# Editing a minibinder against a MarR family regulator

The target is a MarR family DNA-binding transcriptional regulator from Hyphomicrobiales.

Target sequence, possibly a single domain: MPPEIYHNTISFVITDVARLMRAEFDRRTSGVGIGLTPGEARVLFSVSKAGPVRQAVLAERMGLEAMTLSTYLDRLEERGLLSRTADPSDRRAKLVSVRPEAEPIIQEILRIGAQLRADMSATIDPQKMEQLRQSLMQMRNCLIEMRPECPKGTSKA

Starting minibinder: MESIEEFAKNLEEYAEEILPLIKDPTERLSVKYMVKELKELYDKIVSKGASPKKIELFQDIRGDFNMFWRLYVLPANQ

Predicted structure:
């Protein structure tokens, strides 16, 4: 029996699930021939969800180094799928947005994600999956509150 | 571009349109709860005042709702 304390605590399980979900998403996006690498597909999805978003914010949210994200954005913009425009509130910053030409690819990415989630939850009670989503959102909020610019948010959590 | 107030006022109609189109029971339940979360958060914004964190959370959940809308509603209407 493996030691459950170190391999099956909630922290390790969350990390493992996230890694395995990413690998499966990447495998599925490669298999359908949308013409993007897995990294490009993930960036395109993230911009699609965020709407116009600063490049620095996007890098932070995705956990990517700035140069890595910039390389993906260059490739996607070269293909006509994204645009970068000056931020009206700070002309030194660029906002990243999806272009209409990306919609068919975005739709396929959305279908892949939906099918992956359905496959993962096929034997799990939907109510339990929803409770899990809510609990994970609370944990994320707690971790955000612990950051230095947001002192004392979660002493009871 | 719909404001937070406009989106919140129309949200019940949006829910009535999207929920029957989602066949996966886990996703349908998740969207139903996102609608509830958006309504509750909007009520807090109105009654207790907006803060950057409340606005950011609202827009994050709205972003997920909008991706479901793009997946299930926009294709049916085009």
């Amino acid at each position: 029996m493996p030691p459950e304390i170190y391999h099956n605590t909630i922290s390790f399980v969350i990390t493992d699930v996230a890694r395995l979900m990413r690998a499966e998403f990447d495998r599925r996006t490669s298999g359908v021939g949308i013409g993007l690498t897995p990294g490009e597909a993930r960036v395109l999805f993230s911009v699609s969800k965020a709407g116009p978003v600063r490049q620095a914010v996007l890098a932070e949210r995705m956990g990517l180094e700035a140069m890595t994200l910039s390389t993906y954005l260059d490739r996607l913009e070269e293909r006509g799928l994204l645009s970068r425009t000056a931020d009206p509130s700070d002309r030194r910053a660029k906002l990243v947005s999806v272009r209409p030409e990306a919609e068919p690819i975005i739709q396929e990415i959305l279908r892949i994600g939906a099918q992956l989630r359905a496959d993962m939850s096929a034997t799990i009670d939907p109510q339990k999956m929803e409770q899990l989503r809510q609990s994970l959102m609370q944990m994320r909020n707690c971790l955000i509150e612990m950051r230095p610019e947001c002192p004392k948010g979660t002493s009871k959590a | 571009m719909e404001s937070i107030e406009e989106f919140a006022k129309n949200l019940e109609e949006y829910a009535e349109e999207i929920l029957p189109l989602i066949k996966d029971p886990t996703e349908r339940l998740s969207v139903k709860y996102m609608v509830k979360e958006l309504k509750e958060l909007y009520d807090k914004i109105v009654s207790k005042g907006a803060s950057p964190k409340k606005i950011e959370l609202f827009q994050d959940i709205r972003g997920d709702f909008n991706m479901f809308w793009r997946l299930y509603v926009l294709p049916a209407n085009q």

All structures are predicted, and every effect on binding is a model's judgement of the interface rather than a measurement.

## Design 1: P25->Y + R70->Y + L71->E

These edits are predicted to impair binding severely, so the starting minibinder remains the baseline. There, binder P25 rests on target P126, R70 forms a salt bridge with target E103, and L71 lies against target L110. The variant cannot be placed reliably, but losing the charge pair and putting a carboxylate beside a leucine are both plausible costs.

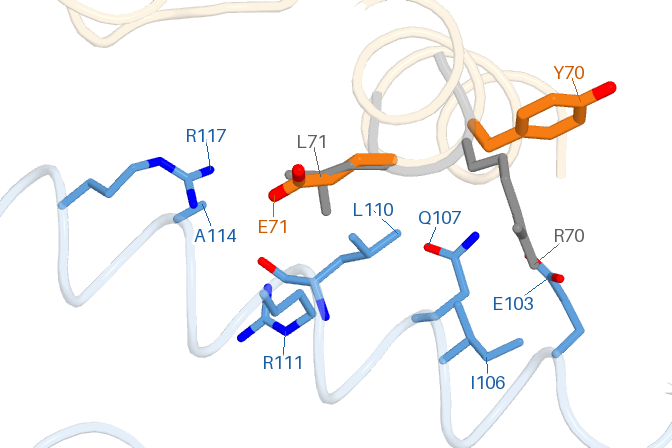
R70->Y + L71->E laid onto the baseline pose near target E103 and L110, with old side chains gray, new ones orange and target residues blue. These views use one predicted model apiece and draw its polar contacts as dashes; a bond that most other predictions lack is treated as absent in the text.

## Design 2: M34->Q + G63->I + D64->R

Computed binding goes down. Binder D64 pairs with target K49, whereas arginine gives up that bridge and sits near the like charge of target R133. Binder D60 also loses its bridge to K49. The charge reversal probably outweighs the new packing of I63 against that lysine, while position 34 stays peripheral.

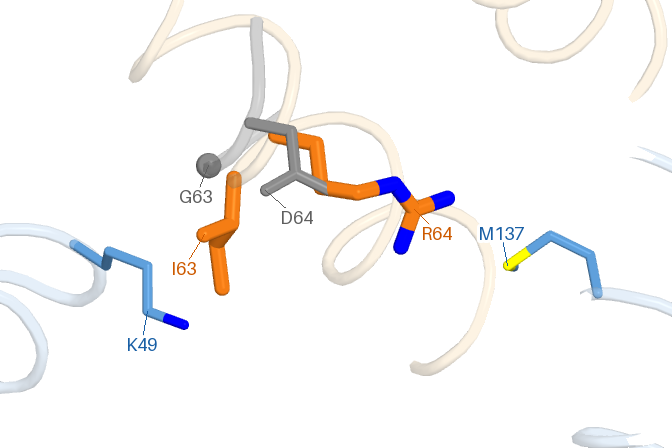
D64->R + G63->I with target K49 and M137.

## Design 3: T26->V + D60->L + M67->Q

Predicted binding is essentially unchanged, and the edits are not kept. Binder V26 reaches target P126 as well as M129. L60 trades salt bridges with target K49 and R140 for packing on R140, and Q67 leaves target F45 but hydrogen-bonds to S48. Elsewhere, binder K53 bonds to the backbone of target E145, and E56 pairs with target R147. Gains and losses may cancel.

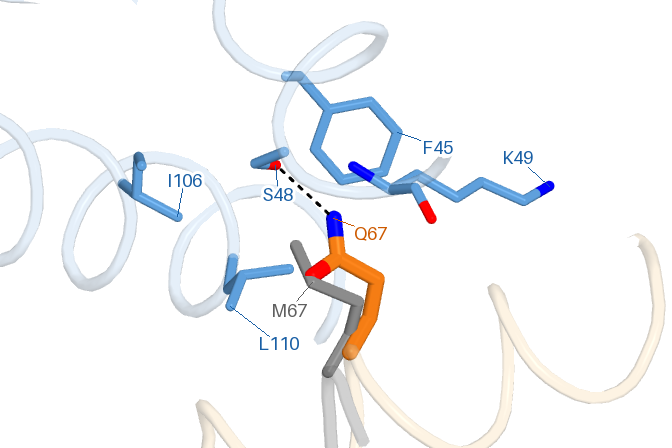
M67->Q among target F45, S48, K49 and L110.

## Design 4: M34->I + D64->I + F68->W

By the model, this design is far less likely to bind, and its pose is uncertain. Isoleucine cannot reproduce the bridge from binder D64 to target K49. Binder M34 and F68 only graze the target, so any harm from replacing them might come through the packing of the binder's own helices.

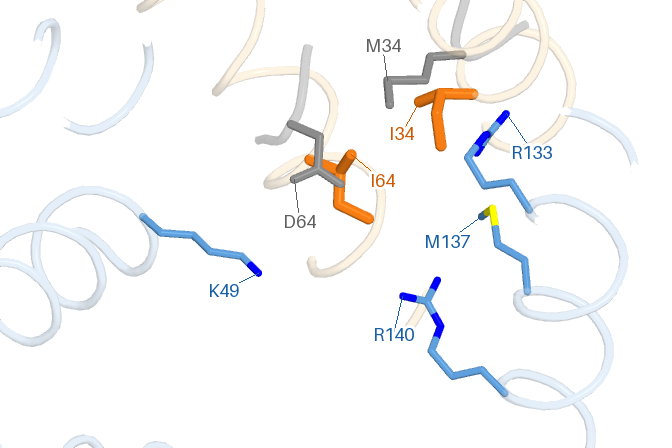
D64->I + M34->I near target K49, R133 and M137.

## Design 5: M34->A + F68->Y + R70->Y

The combination is expected to hurt greatly and yields no dependable pose. As in design 1, tyrosine removes the charge that binder R70 offers target E103. Alanine at 34 could also leave a cavity in the binder, so the cause remains open.

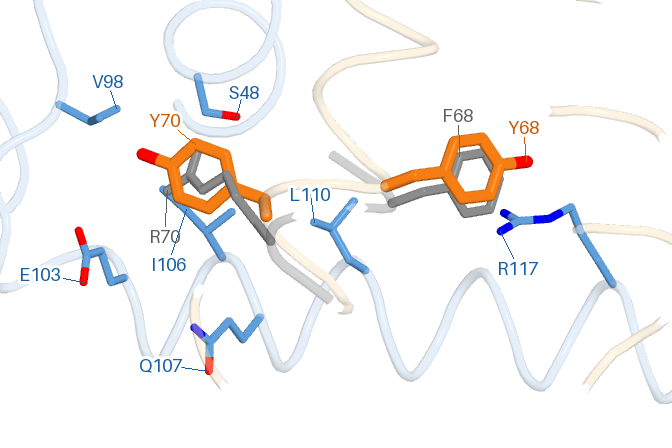
R70->Y + F68->Y near target E103, Q107 and R117.

## Design 6: L29->R + M34->I + L71->I

This design is far inferior by the score. In the baseline, binder L29 spreads over target P126, Q127 and E130, and L71 meets target L110. A charged arginine or a beta-branched isoleucine may fit these sites poorly, though there is no trustworthy pose to confirm it.

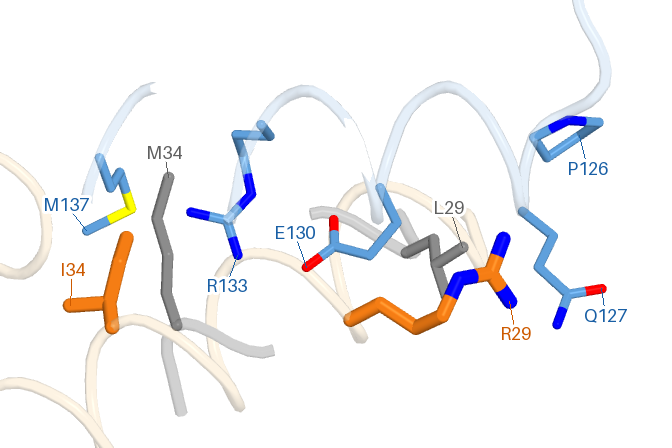
L29->R + M34->I beside target P126, E130 and R133.

## Design 7: T26->I + I61->V + P75->S

Computed binding holds level, and the baseline stands. Binder I26 adds contact with target P126, the shorter V61 withdraws from target M137, and position 75 remains marginal. Binder K53 and E56 gain the same contacts as in design 3, which may help offset the looser packing at 61.

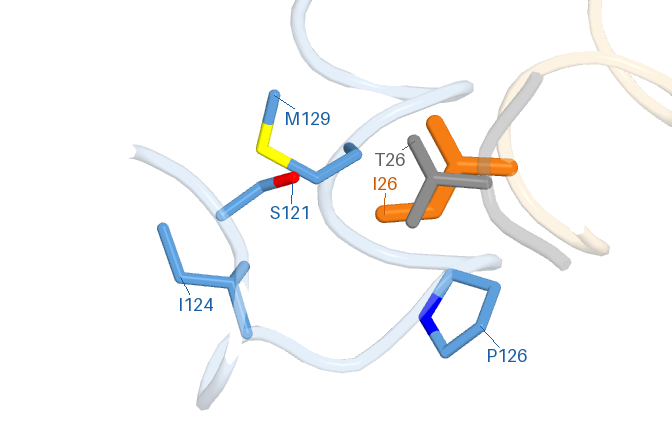
T26->I beside target P126 and M129.

## Design 8: E37->D + D60->E + R70->E

Predicted binding falls sharply, with no reliable placement of the binder. Glutamate at 70 would face target E103, turning attraction into repulsion. The other edits keep their charge but alter their reach, which could strain the bridges from binder position 37 to target R133 and from 60 to target K49 and R140.

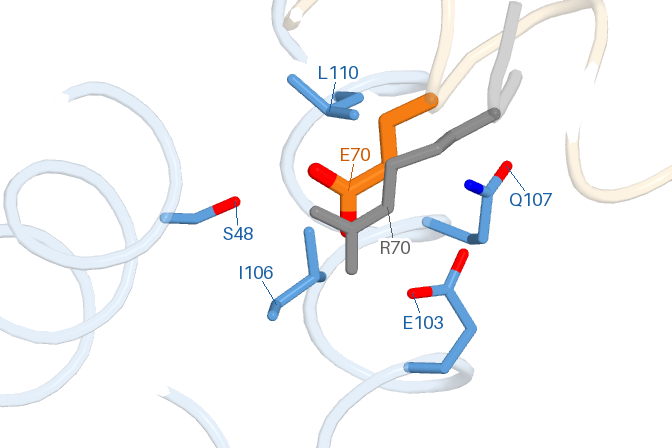
R70->E near target E103, I106 and Q107.

## Design 9: L29->K + S30->F + M67->K

The model finds this design much less likely to bind and settles on no pose. Phenylalanine cannot make the hydrogen bonds from binder S30 to target E130 and R133. The lysines bring charge to packing positions, probably a particular burden where binder M67 nestles against target F45 and L110.

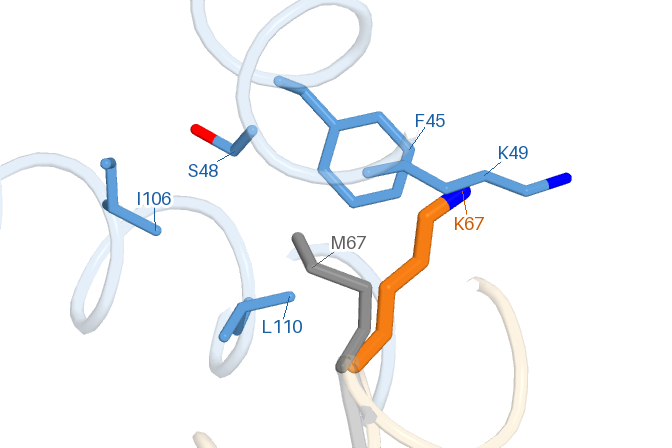
M67->K laid onto the baseline pose, with target F45, K49 and L110.

## Design 10: E56->K + D64->P + M67->Q

These edits are expected to hurt badly. Binder positions 56 and 64 lose their bridges to target R61 and K49, respectively, and proline may also distort the binder's third helix. Q67 still touches target K49 and L110 and was tolerated in design 3, which casts suspicion on the other edits.

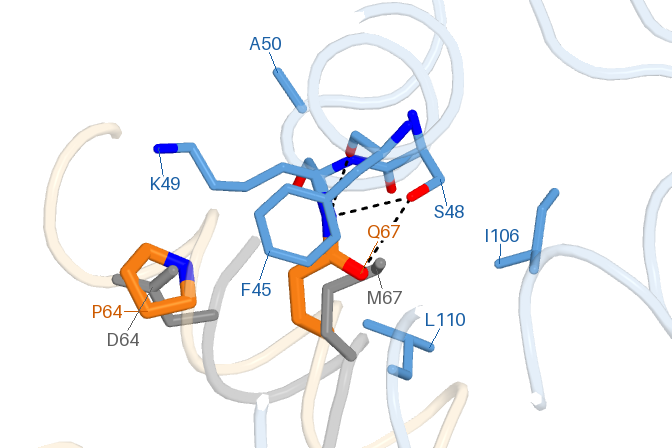
M67->Q + D64->P near target F45, K49 and L110.

## Design 11: T26->I + K53->E + R70->K

The design is inferior by the score. Binder K70 preserves the bridge to target E103, exchanging contact with target I106 for L110, and I26 broadens its packing. The likeliest liability is E53, which loses the lysine's bridge to target E145 and finds no replacement.

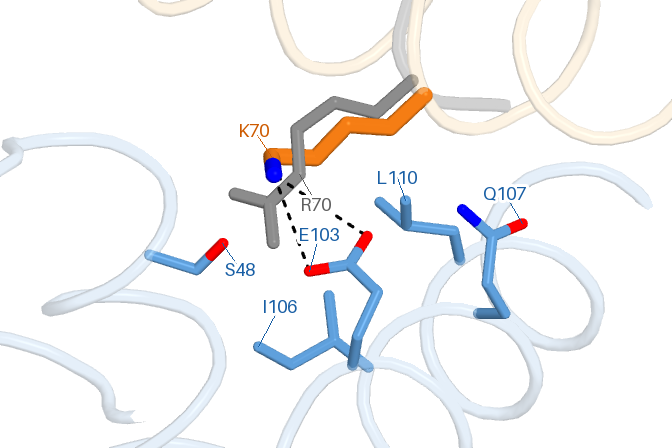
R70->K with target E103, Q107 and L110.

## Design 12: E27->N + L29->T + Y72->F

Computed binding drops steeply. Binder N27 hydrogen-bonds to target R117 and the A114 backbone, but the salt bridge to R117 is gone. The smaller T29 retains only target P126, and F72 loses a faint contact with target A114. The new hydrogen bonds apparently cannot repay the lost charge pairing and coverage.

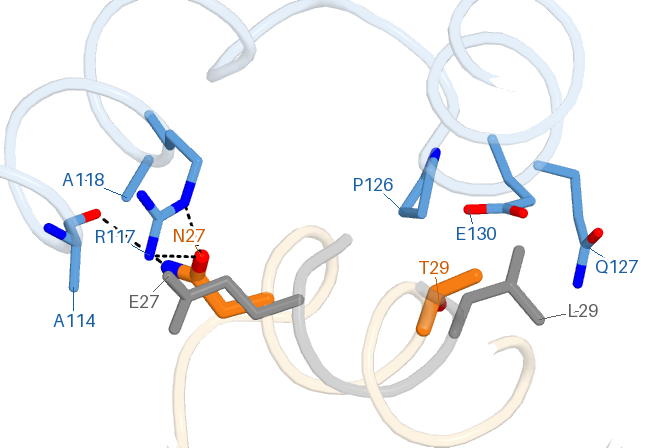
L29->T + E27->N near target A114, R117 and P126.

## Design 13: T26->Q + L29->H + P75->L

A large loss of binding is predicted, and the pose is unresolved. Glutamine and histidine may be poor substitutes where binder T26 and L29 cover the nonpolar target residues M129 and P126. Binder P75 hardly reaches the target, so its contacts explain little.

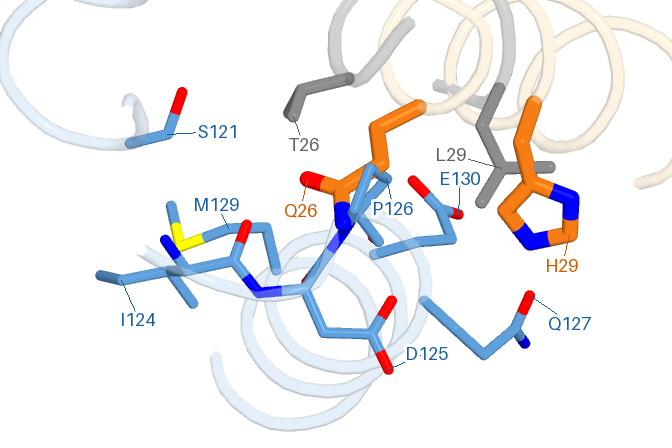
T26->Q + L29->H laid onto the baseline pose near target P126, M129 and E130.

## Design 14: D64->S + M67->R + F68->V

This set is predicted to impair binding strongly. Target K49 loses its acidic partner, binder D64, and acquires a positive neighbour in R67, while V68 falls out of contact. Since the arginine still lies against target F45 and L110, electrostatics seems a likelier problem there than lost packing.

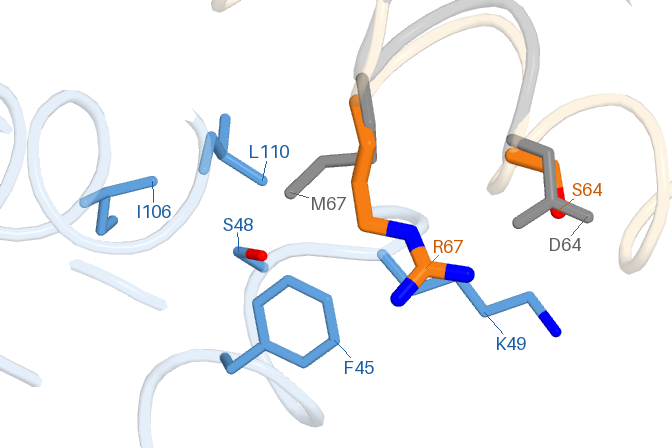
M67->R + D64->S around target F45, K49 and L110.

## Design 15: T26->E + L29->K + Y33->N

Binding becomes far less likely, by the model. In the baseline, binder T26 and L29 cover target M129 and P126, and Y33 lies along target E130 and Q134. Charges on that nonpolar patch may be costly, but no credible pose emerges and the edits cannot be separated.

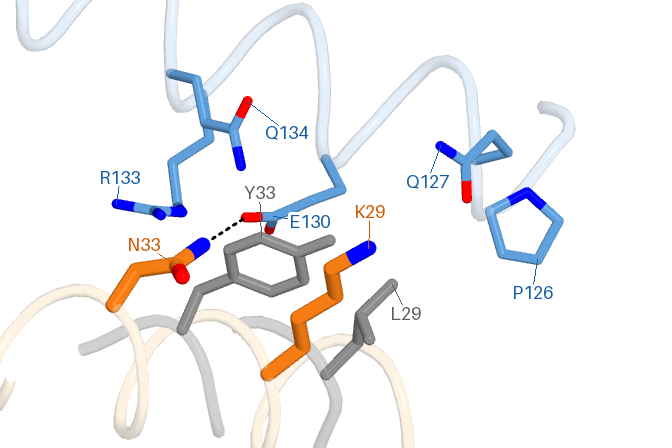
Y33->N + L29->K near target P126, E130 and Q134.

## Design 16: T26->V + Y33->N + L57->I

These edits are predicted to improve binding, and all three enter the baseline. Binder I57 packs against target N141 and I144, where leucine made no steady contact. N33 gives up target Q134 but hydrogen-bonds to E130, and V26 spans target P126 and M129.

Binder M1 now meets target P52, K53 bonds to the target E145 backbone, and E56 pairs with target R147. The last two gains and V26 also appeared in design 3 without net benefit, so I57 or N33 may be the difference. The presence of N33 here also suggests that design 15 suffered mainly from its charged edits.

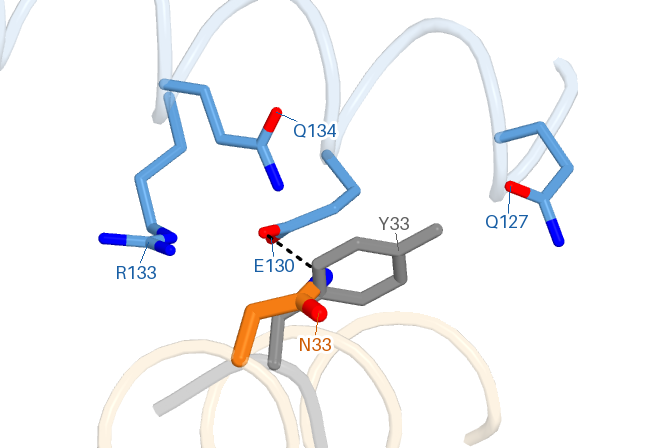
Y33->N beside target E130, R133 and Q134.

## Design 17: V26->I + E27->Q + I57->L

Against the new baseline, computed binding goes down sharply. Binder Q27 loses the bridge to target R117, echoing design 12. Leucine at 57 lets go of target N141 and I144, and binder K53 loses its hydrogen bonds to the target backbone. I26 keeps valine's contacts, making it the least likely cause.

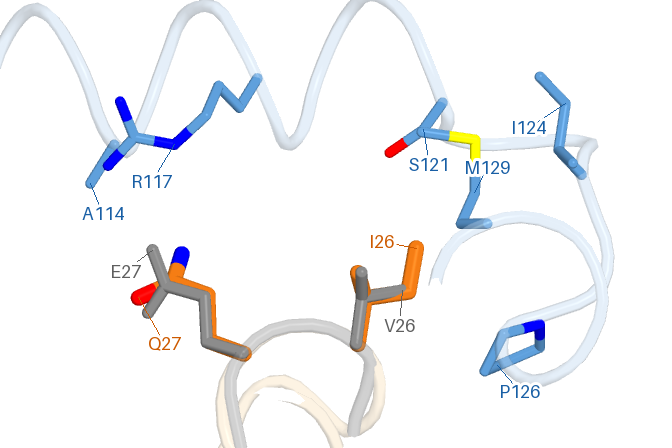
V26->I + E27->Q near target R117, P126 and M129.

## Design 18: L29->F + K53->E + E56->H

By the score, this design is much inferior. Binder K53 lies along target I144, E145 and R147, hydrogen-bonding to the backbone of the latter two. Glutamate cannot donate such bonds and loses this site, while H56 forfeits the bridge to target R147. F29 shifts from target E130 toward P126, but the loosened third helix probably matters more.

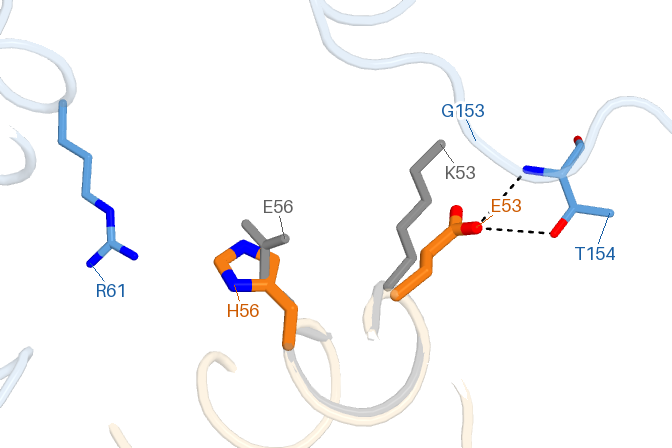
K53->E + E56->H, with the old binder laid onto the new pose, near target R61, G153 and T154.

## Design 19: M1->H + E27->D + D60->L

Together these edits are expected to help, and they are carried forward. Binder D27, unlike the amides tried there, keeps the salt bridge to target R117, and H1 stays on target P52. L60 exchanges its predecessor's salt bridges for packing against target R140.

Elsewhere, binder E37, R70 and L71 gain contact with target M137, L110 and A114, respectively, while binder M34 and R70 lose packing on target R133 and I106. A better overall fit may explain the gain, though no single edit can be credited.

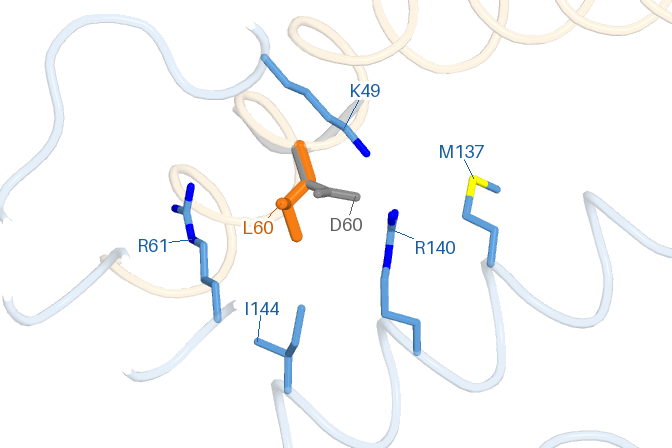
D60->L near target K49, M137 and R140.

## The resulting binder

Design 19 is the best overall, with predicted binding far above that of the starting minibinder. It carries M1->H + T26->V + E27->D + Y33->N + L57->I + D60->L.

Final sequence: HESIEEFAKNLEEYAEEILPLIKDPVDRLSVKNMVKELKELYDKIVSKGASPKKIEIFQLIRGDFNMFWRLYVLPANQ

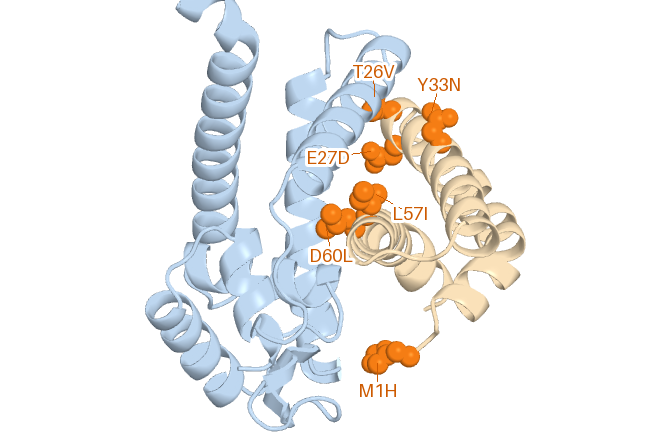
The final complex, with the target pale blue, the binder pale orange and side chains that differ from the start as orange spheres.

## What the target wants from a binder

Because edits always came in groups, preferences at single positions are inferences. On the binder's second helix, the predictions favor aliphatic side chains over target P126 and M129, with valine at 26 and leucine at 29. They also favor an acid of either length at 27 for target R117, and small hydrogen-bonding residues at 30 and 33 for target E130. Binder E37 is retained opposite target R133.

On the third helix, they favor lysine at 53 and glutamate at 56 around target E145 and R147, and isoleucine at 57 against target N141 and I144. Binder L60 and I61 cover target R140 and M137, so position 60 need not be charged. Position 64, by contrast, appears to need its acid for target K49, and 70 a positive charge for target E103. Uncharged residues, here M67 and L71, suit the patch around target F45 and L110.

The predictions argue against reversing the charges at binder positions 53, 56, 64 and 70, neutralizing 27 or 64, and introducing charge at 29, 67 or 71. Every design that replaced binder M34 or F68 also fared worse, so these are best left alone despite their slight contact with the target.